Q: The target is a bacterial Nudix hydrolase domain-containing protein: MFEYSAGGVAMREGSVLLIRTHDAKGRTVWGFPKGKLHAGETAQQAAVREVEEETGWRCRIETELPNSEYWFQRKGQRVKKTVRWFRMTPVELAGETDGEVDEVAWVPIGEALGRLTYDTDRDHLKQASGAGAADAG

The starting nanobody, numbered sequentially along its chain, is: EVQLVESGGGLVQPGGSLRLSCVGSGRLFRFRNVGWYRQAPGQEPEFLARITRRGRAYYADSVKGRFTISRDLAKSTVYLQMDYLKPEDTAVYYCNAERSQFDDEAWGQGTQVTVSS

Predicted structure:
């Protein structure tokens, strides 16, 4: 069984757009907005939609980043999930957050590496920043 | 954990209407996006509509203009109003509470809708 999602790493002036959520145990999770594709959406369309829903920011895609692929179990069925990631630039703040998100923040890239909860998200940030952005700081 | 129960399905004549209900439990239900899907025998599940926490609605092209999704946060309920029903709408209808940042999601057991004369 296959599942497809898309997400975005929106960047401006040395900062990156992060969201804060909470897991089922109430623990804070900082990461990037992503979500499942709707029928008929391209991955690009889904990424832009999800970033706007989760953060309120309308963004423009600059380039595609390496995707994420992994396996998990759902109700005893094995699922292969692919998440396509895109580096983005904000166009405008088009509304309020509208998903399961506690906070939205523009965070300086150097600070963002420590704030992100998962190593996979740190990888997405490094990929979006290009070669050596964190090392250059 | 969010648990979901659908209701409101049944037999209806072509051109008729039904309103499906999805009642959610769990303290975080009011913060979840909720969608409606349907599945006919031998078919892949089809997305129909989704409503966000703040009430923004999205619809599949196949049901735009005929189906309306809404929610009542006080009753922890999401509705799917289905008008101008066709035999092709015959399916089991499921609601879903999304978790876009995580891999788990909650699904109801489904409610049968049959459109026939």

A: The structures and binding changes described here are computed predictions, unconfirmed by measurement.

Q: What do R54L in CDR2 and D103S in CDR3 do? The binder's R54 forms a salt bridge with target E96, while its D103 pairs with target K81 and rests against Y70 and F72.

A: The variant is predicted to bind worse and is dropped. It has no reliable modelled pose, so its contacts are unknown. Removing two charge pairs may be the cost, but the substitutions cannot be judged separately.

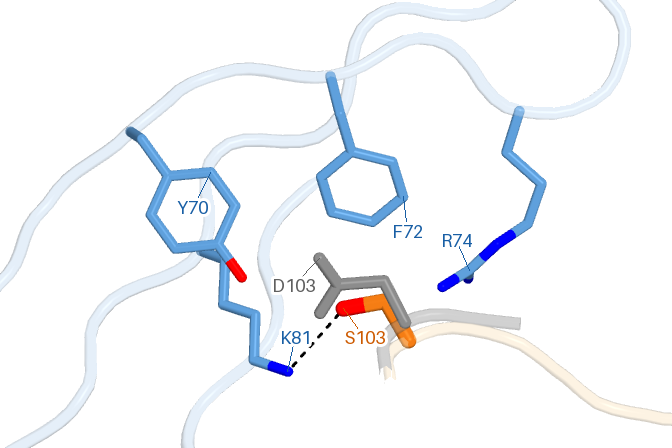
D103S is shown near target Y70, F72, R74 and K81, with the old side chain gray, the new one orange and target residues blue. Dashes in these pictures mark polar contacts in a single prediction; the discussion ignores those that don't recur across predictions.

Q: What about L28F in CDR1 with Y58F in CDR2? L28 only grazes target E100, and Y58 lies against target R49 and E53, hydrogen-bonding to the latter.

A: Predicted affinity is about the same, so the parent sequence stays. F28 finds no lasting contact, and F58 sits against target H38 and E41. New salt bridges from binder R53 to target E50 and E53 may offset the lost bonds.

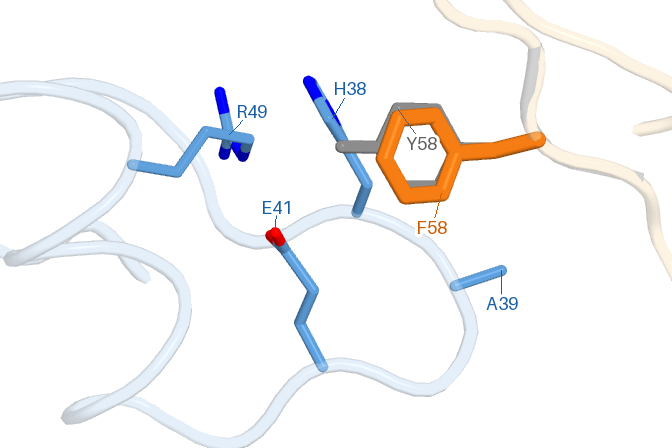
Y58F is shown near target H38, A39, E41 and R49, with the old binder laid onto the new pose.

Q: And F31Y in CDR1 with S100D in CDR3? F31 brushes target G99 and E100, and S100 hydrogen-bonds to target E54.

A: This variant ranks higher and becomes the parent sequence. Y31 packs against target G99 and D100 against target G35, while binder R53 gains a salt bridge to target D98. The added contacts may outweigh placing an aspartate near the target's acidic E50 and E54, though neither substitution is isolated.

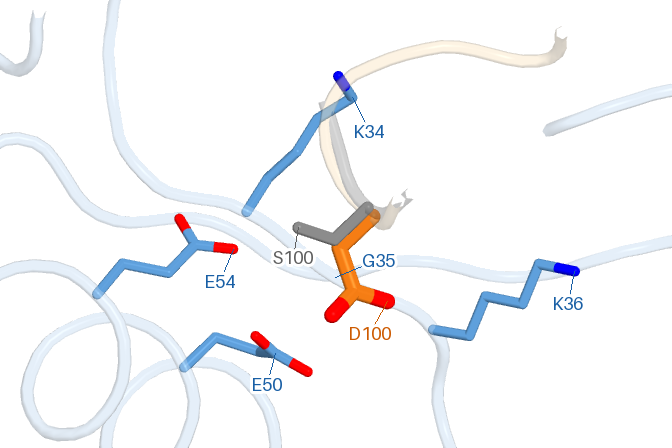
S100D is shown with target K34, G35, K36, E50 and E54.

Q: In this parent sequence, Y58 rests on target H38. How does Y58D fare?

A: It is predicted to strengthen binding and is kept. D58 hardly reaches target H38 and A39, but binder R53 gains a salt bridge to target E54, and binder R56 a hydrogen bond to the A39 backbone. Removing the ring may let CDR2 settle differently.

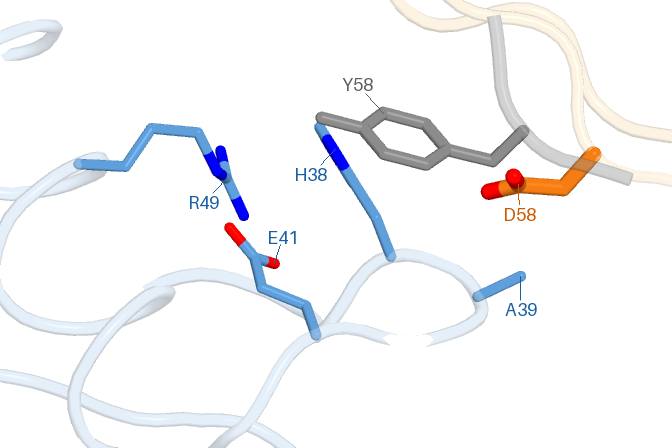
Y58D is shown with target H38, A39, E41 and R49.

Q: What happens with E98R and F102S in CDR3? The binder's E98 pairs with target K36 and R74, and F102 nestles against target H22, D23 and V29.

A: Predicted affinity falls sharply, and both are discarded. R98 pairs with target E3 but sits near the positive K36, R74 and K81, while S102 holds no stable contact. Repulsion, lost aromatic packing or both could be responsible.

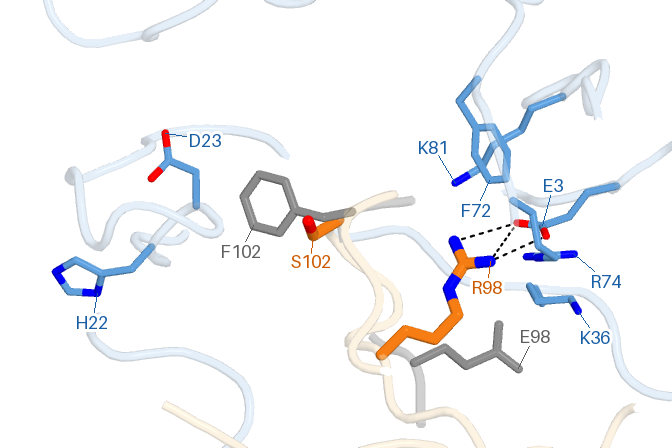
E98R and F102S are shown with target E3, H22, D23, K36, F72, R74 and K81.

Q: What of N33K in CDR1 with T52L and G55Y in CDR2? Of the old residues, only T52 has a steady contact, with target H38.

A: The variant is predicted to bind better, and all three are carried forward. The pose shifts: K33 forms salt bridges with target E50 and E53, L52 packs against target E53 and D98, and Y55 lies on that same aspartate. A positive charge and larger side chains plausibly suit this acidic surface, but the credit belongs to the group.

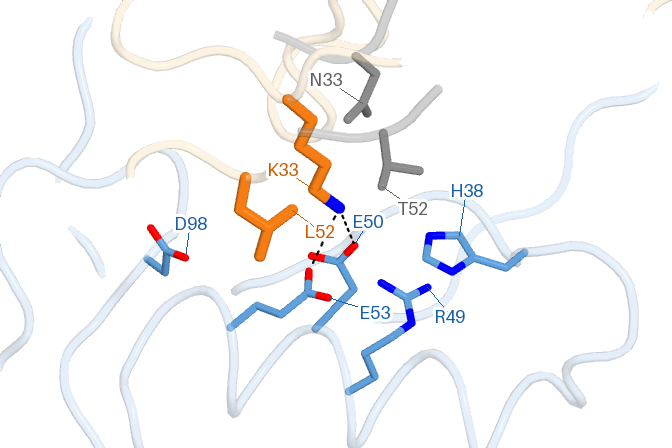
N33K and T52L are shown with target H38, R49, E50, E53 and D98.

Q: How about L52T with D100H? L52 covers target E53 and D98. The binder's D100 packs on target G35 and makes backbone-mediated bonds with K34, K36 and E100.

A: This ranks far lower and is rejected. T52 bonds to the backbone of target D98 but leaves E53, and H100 bonds to target E54 and E100 but leaves the K34 to K36 stretch. The new hydrogen bonds apparently fail to replace the old fit.

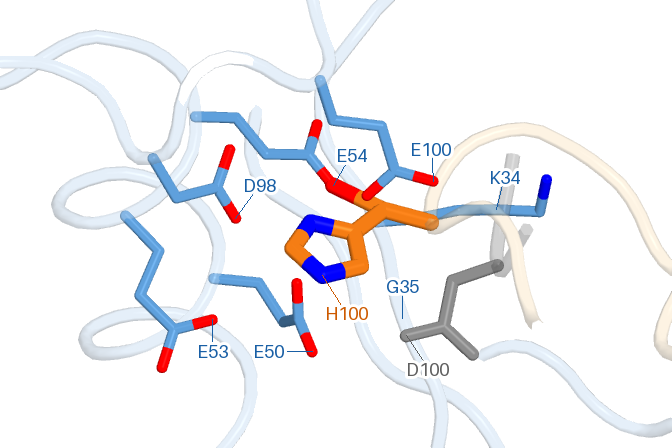
D100H is shown with target K34, G35, E50, E53, E54, D98 and E100.

Q: Neither R30 nor R32 in CDR1 has a persistent target contact in the parent sequence. What do R30E and R32Y do?

A: Predicted affinity rises, making this the new parent sequence. Neither new residue engages the target, so direct contacts do not explain it. The effect may be indirect, as binder E1 gains a salt bridge to target K75, and binder R99 one to target E100.

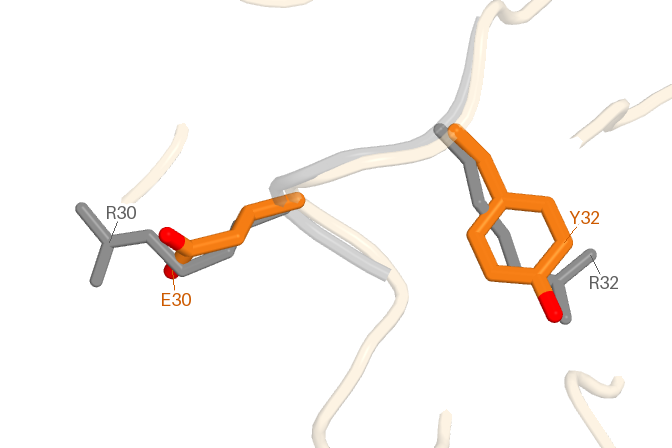
R30E and R32Y are shown, with no target residue close enough to draw.

Q: L28 now leans on target H22 and A24. What does L28F do alone?

A: It ranks about level and is not adopted. F28 keeps both contacts and adds target G26, suggesting that leucine already supplies the useful packing.

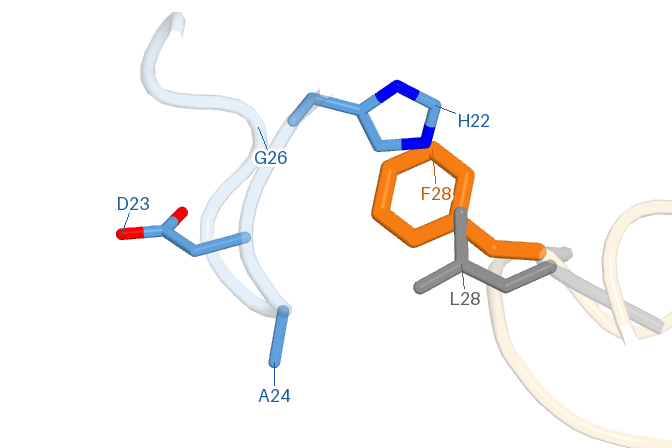
L28F is shown with target H22, D23, A24 and G26.

Q: And D100E? The binder's D100 still lies along target K34, G35 and K36.

A: Predicted binding is essentially unchanged, so aspartate stays. Glutamate makes the same contacts, many through backbone atoms, which may be why the extra length matters little.

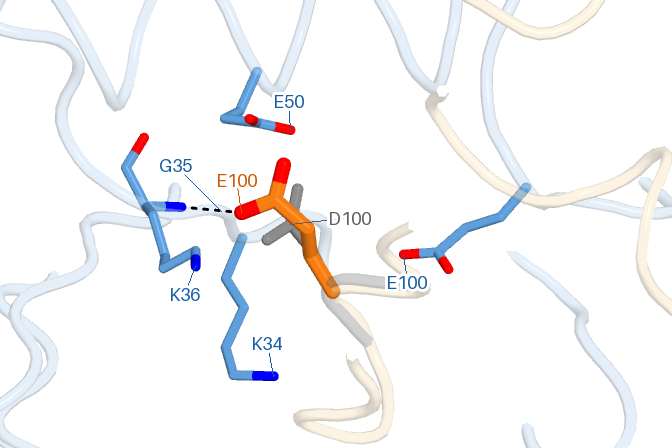
D100E is shown with target K34, G35, K36, E50 and E100.

Q: What about R56L with Q101D? R56 pairs with target E52 and bonds to the E96 backbone. Q101 fits against target I19, P33 and E100 and hydrogen-bonds with the K34 backbone.

A: The pair is predicted to weaken binding and is set aside. L56 retains only packing on target D98, and D101 loses the glutamine's contacts and sits near target E54. Both make the binder more negative beside acidic residues, so either could contribute.

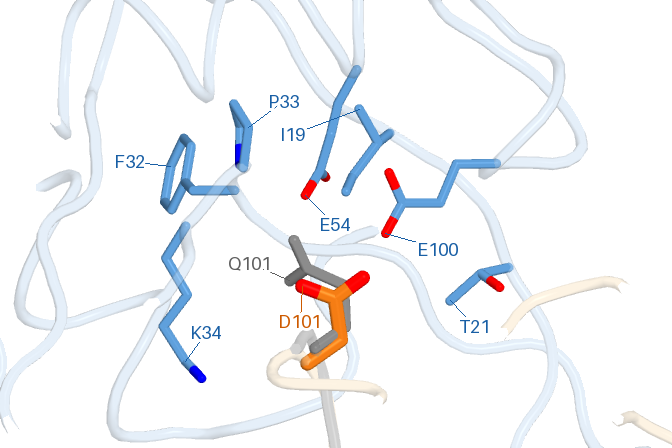
Q101D is shown with target I19, T21, F32, P33, K34, E54 and E100.

Q: The binder's E98 now pairs only with target K36. How does E98R fare by itself?

A: It ranks about the same and is not kept. R98 pairs with target E3, perhaps balancing repulsion from K36, R74 and K81. This points to F102S as the likelier cause of the earlier drop, although the parent sequence has changed since.

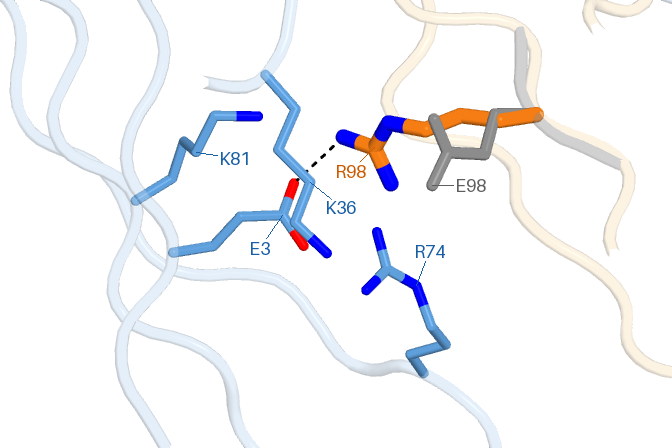
E98R is shown with target E3, K36, R74 and K81.

Q: What do L52F, R56H and R99K do together? L52 rests on target E53 and D98, while R56 and R99 form salt bridges with target E52 and E100, respectively.

A: The variant is predicted to bind far worse, so the parent sequence stands. F52 touches only target E53, H56 loses its hold, and K99 hydrogen-bonds to target T21 and the E100 backbone without a salt bridge. Losing both arginine charge pairs is a plausible cause, though not an isolated one.

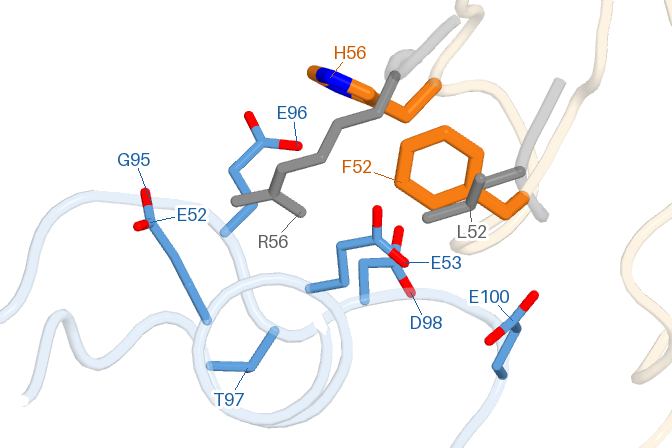
R56H and L52F are shown with target E52, E53, G95, E96, T97, D98 and E100.

Q: And the reversions K33N, L52T and Y55G? K33 pairs with target E50 and E53, and L52 and Y55 both press on target D98.

A: Predicted affinity falls steeply, and the reversions are dropped. T52 hydrogen-bonds to target D98, but N33 loses contact, G55 scarcely touches the target, and binder R56 loses its salt bridge to target E52. This supports the trio's value without separating its members.

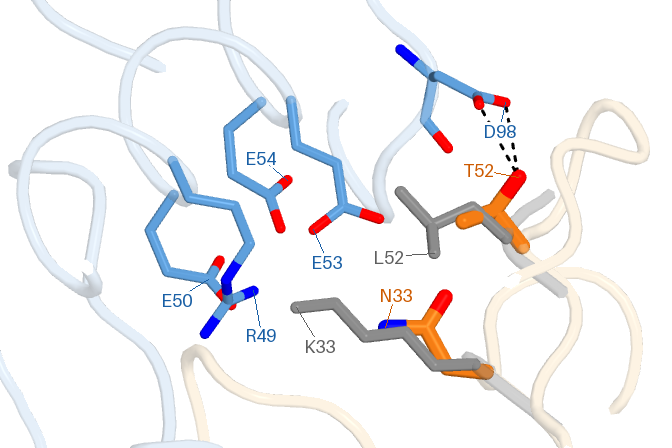
K33N and L52T are shown with target R49, E50, E53, E54 and D98.

Q: What about L52F with D100G? L52 lies on target E53 and D98, and the binder's D100 along target K34 to K36.

A: This ranks lower and is not retained. F52 keeps both packing partners. G100 keeps its backbone bonds to target K34 and E100 but loses G35 and K36. The missing side chain or added flexibility may be to blame, but the bulkier F52 cannot be excluded.

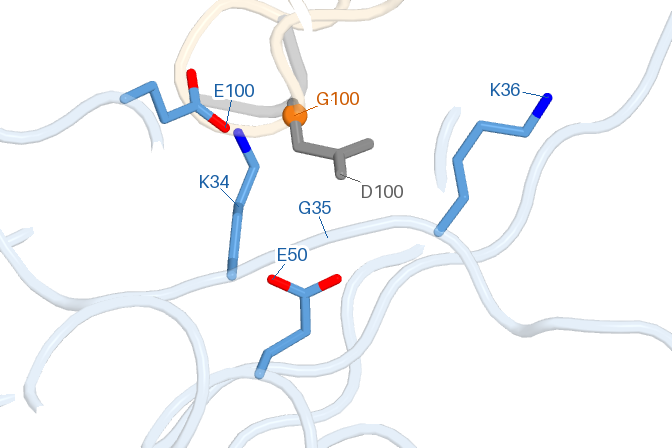
D100G is shown with target K34, G35, K36, E50 and E100.

Q: Which design ranks highest overall?

A: The one carrying R30E, F31Y, R32Y, N33K, T52L, G55Y, Y58D and S100D, which is predicted to bind far better than the start and has a confidently modelled interface: EVQLVESGGGLVQPGGSLRLSCVGSGRLFEYYKVGWYRQAPGQEPEFLARILRRYRADYADSVKGRFTISRDLAKSTVYLQMDYLKPEDTAVYYCNAERDQFDDEAWGQGTQVTVSS

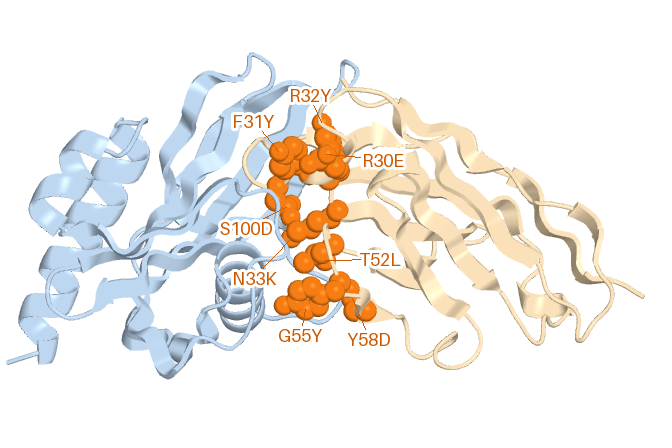
The whole final complex is shown with the target pale blue, the binder pale orange and the side chains that differ from the start as orange spheres.

Q: What does this target want from a binder?

A: The predictions favor positive side chains facing its acidic residues: binder K33 at target E50 and E53, R56 at E52, and R99 at E100. They also favor binder L52 and Y55 packing around target D98, and a small aspartate over tyrosine at binder position 58.

In CDR3, they favor aspartate or glutamate at 100 along target G35 and K36, glutamine at 101 by target I19 and K34, and an aromatic ring at 102 against target H22, D23 and V29. Binder D103 and E105 complement the target's basic K34, K81, K36 and R74, though E105 is untested. Binder position 28 tolerates leucine or phenylalanine, and 98 either charge.

The changes to avoid, on evidence from combined substitutions, are those that remove the salt bridges at binder positions 33, 56, 99 and 103, shrink the side chains at 52, 55 or 102, or put histidine or glycine at 100.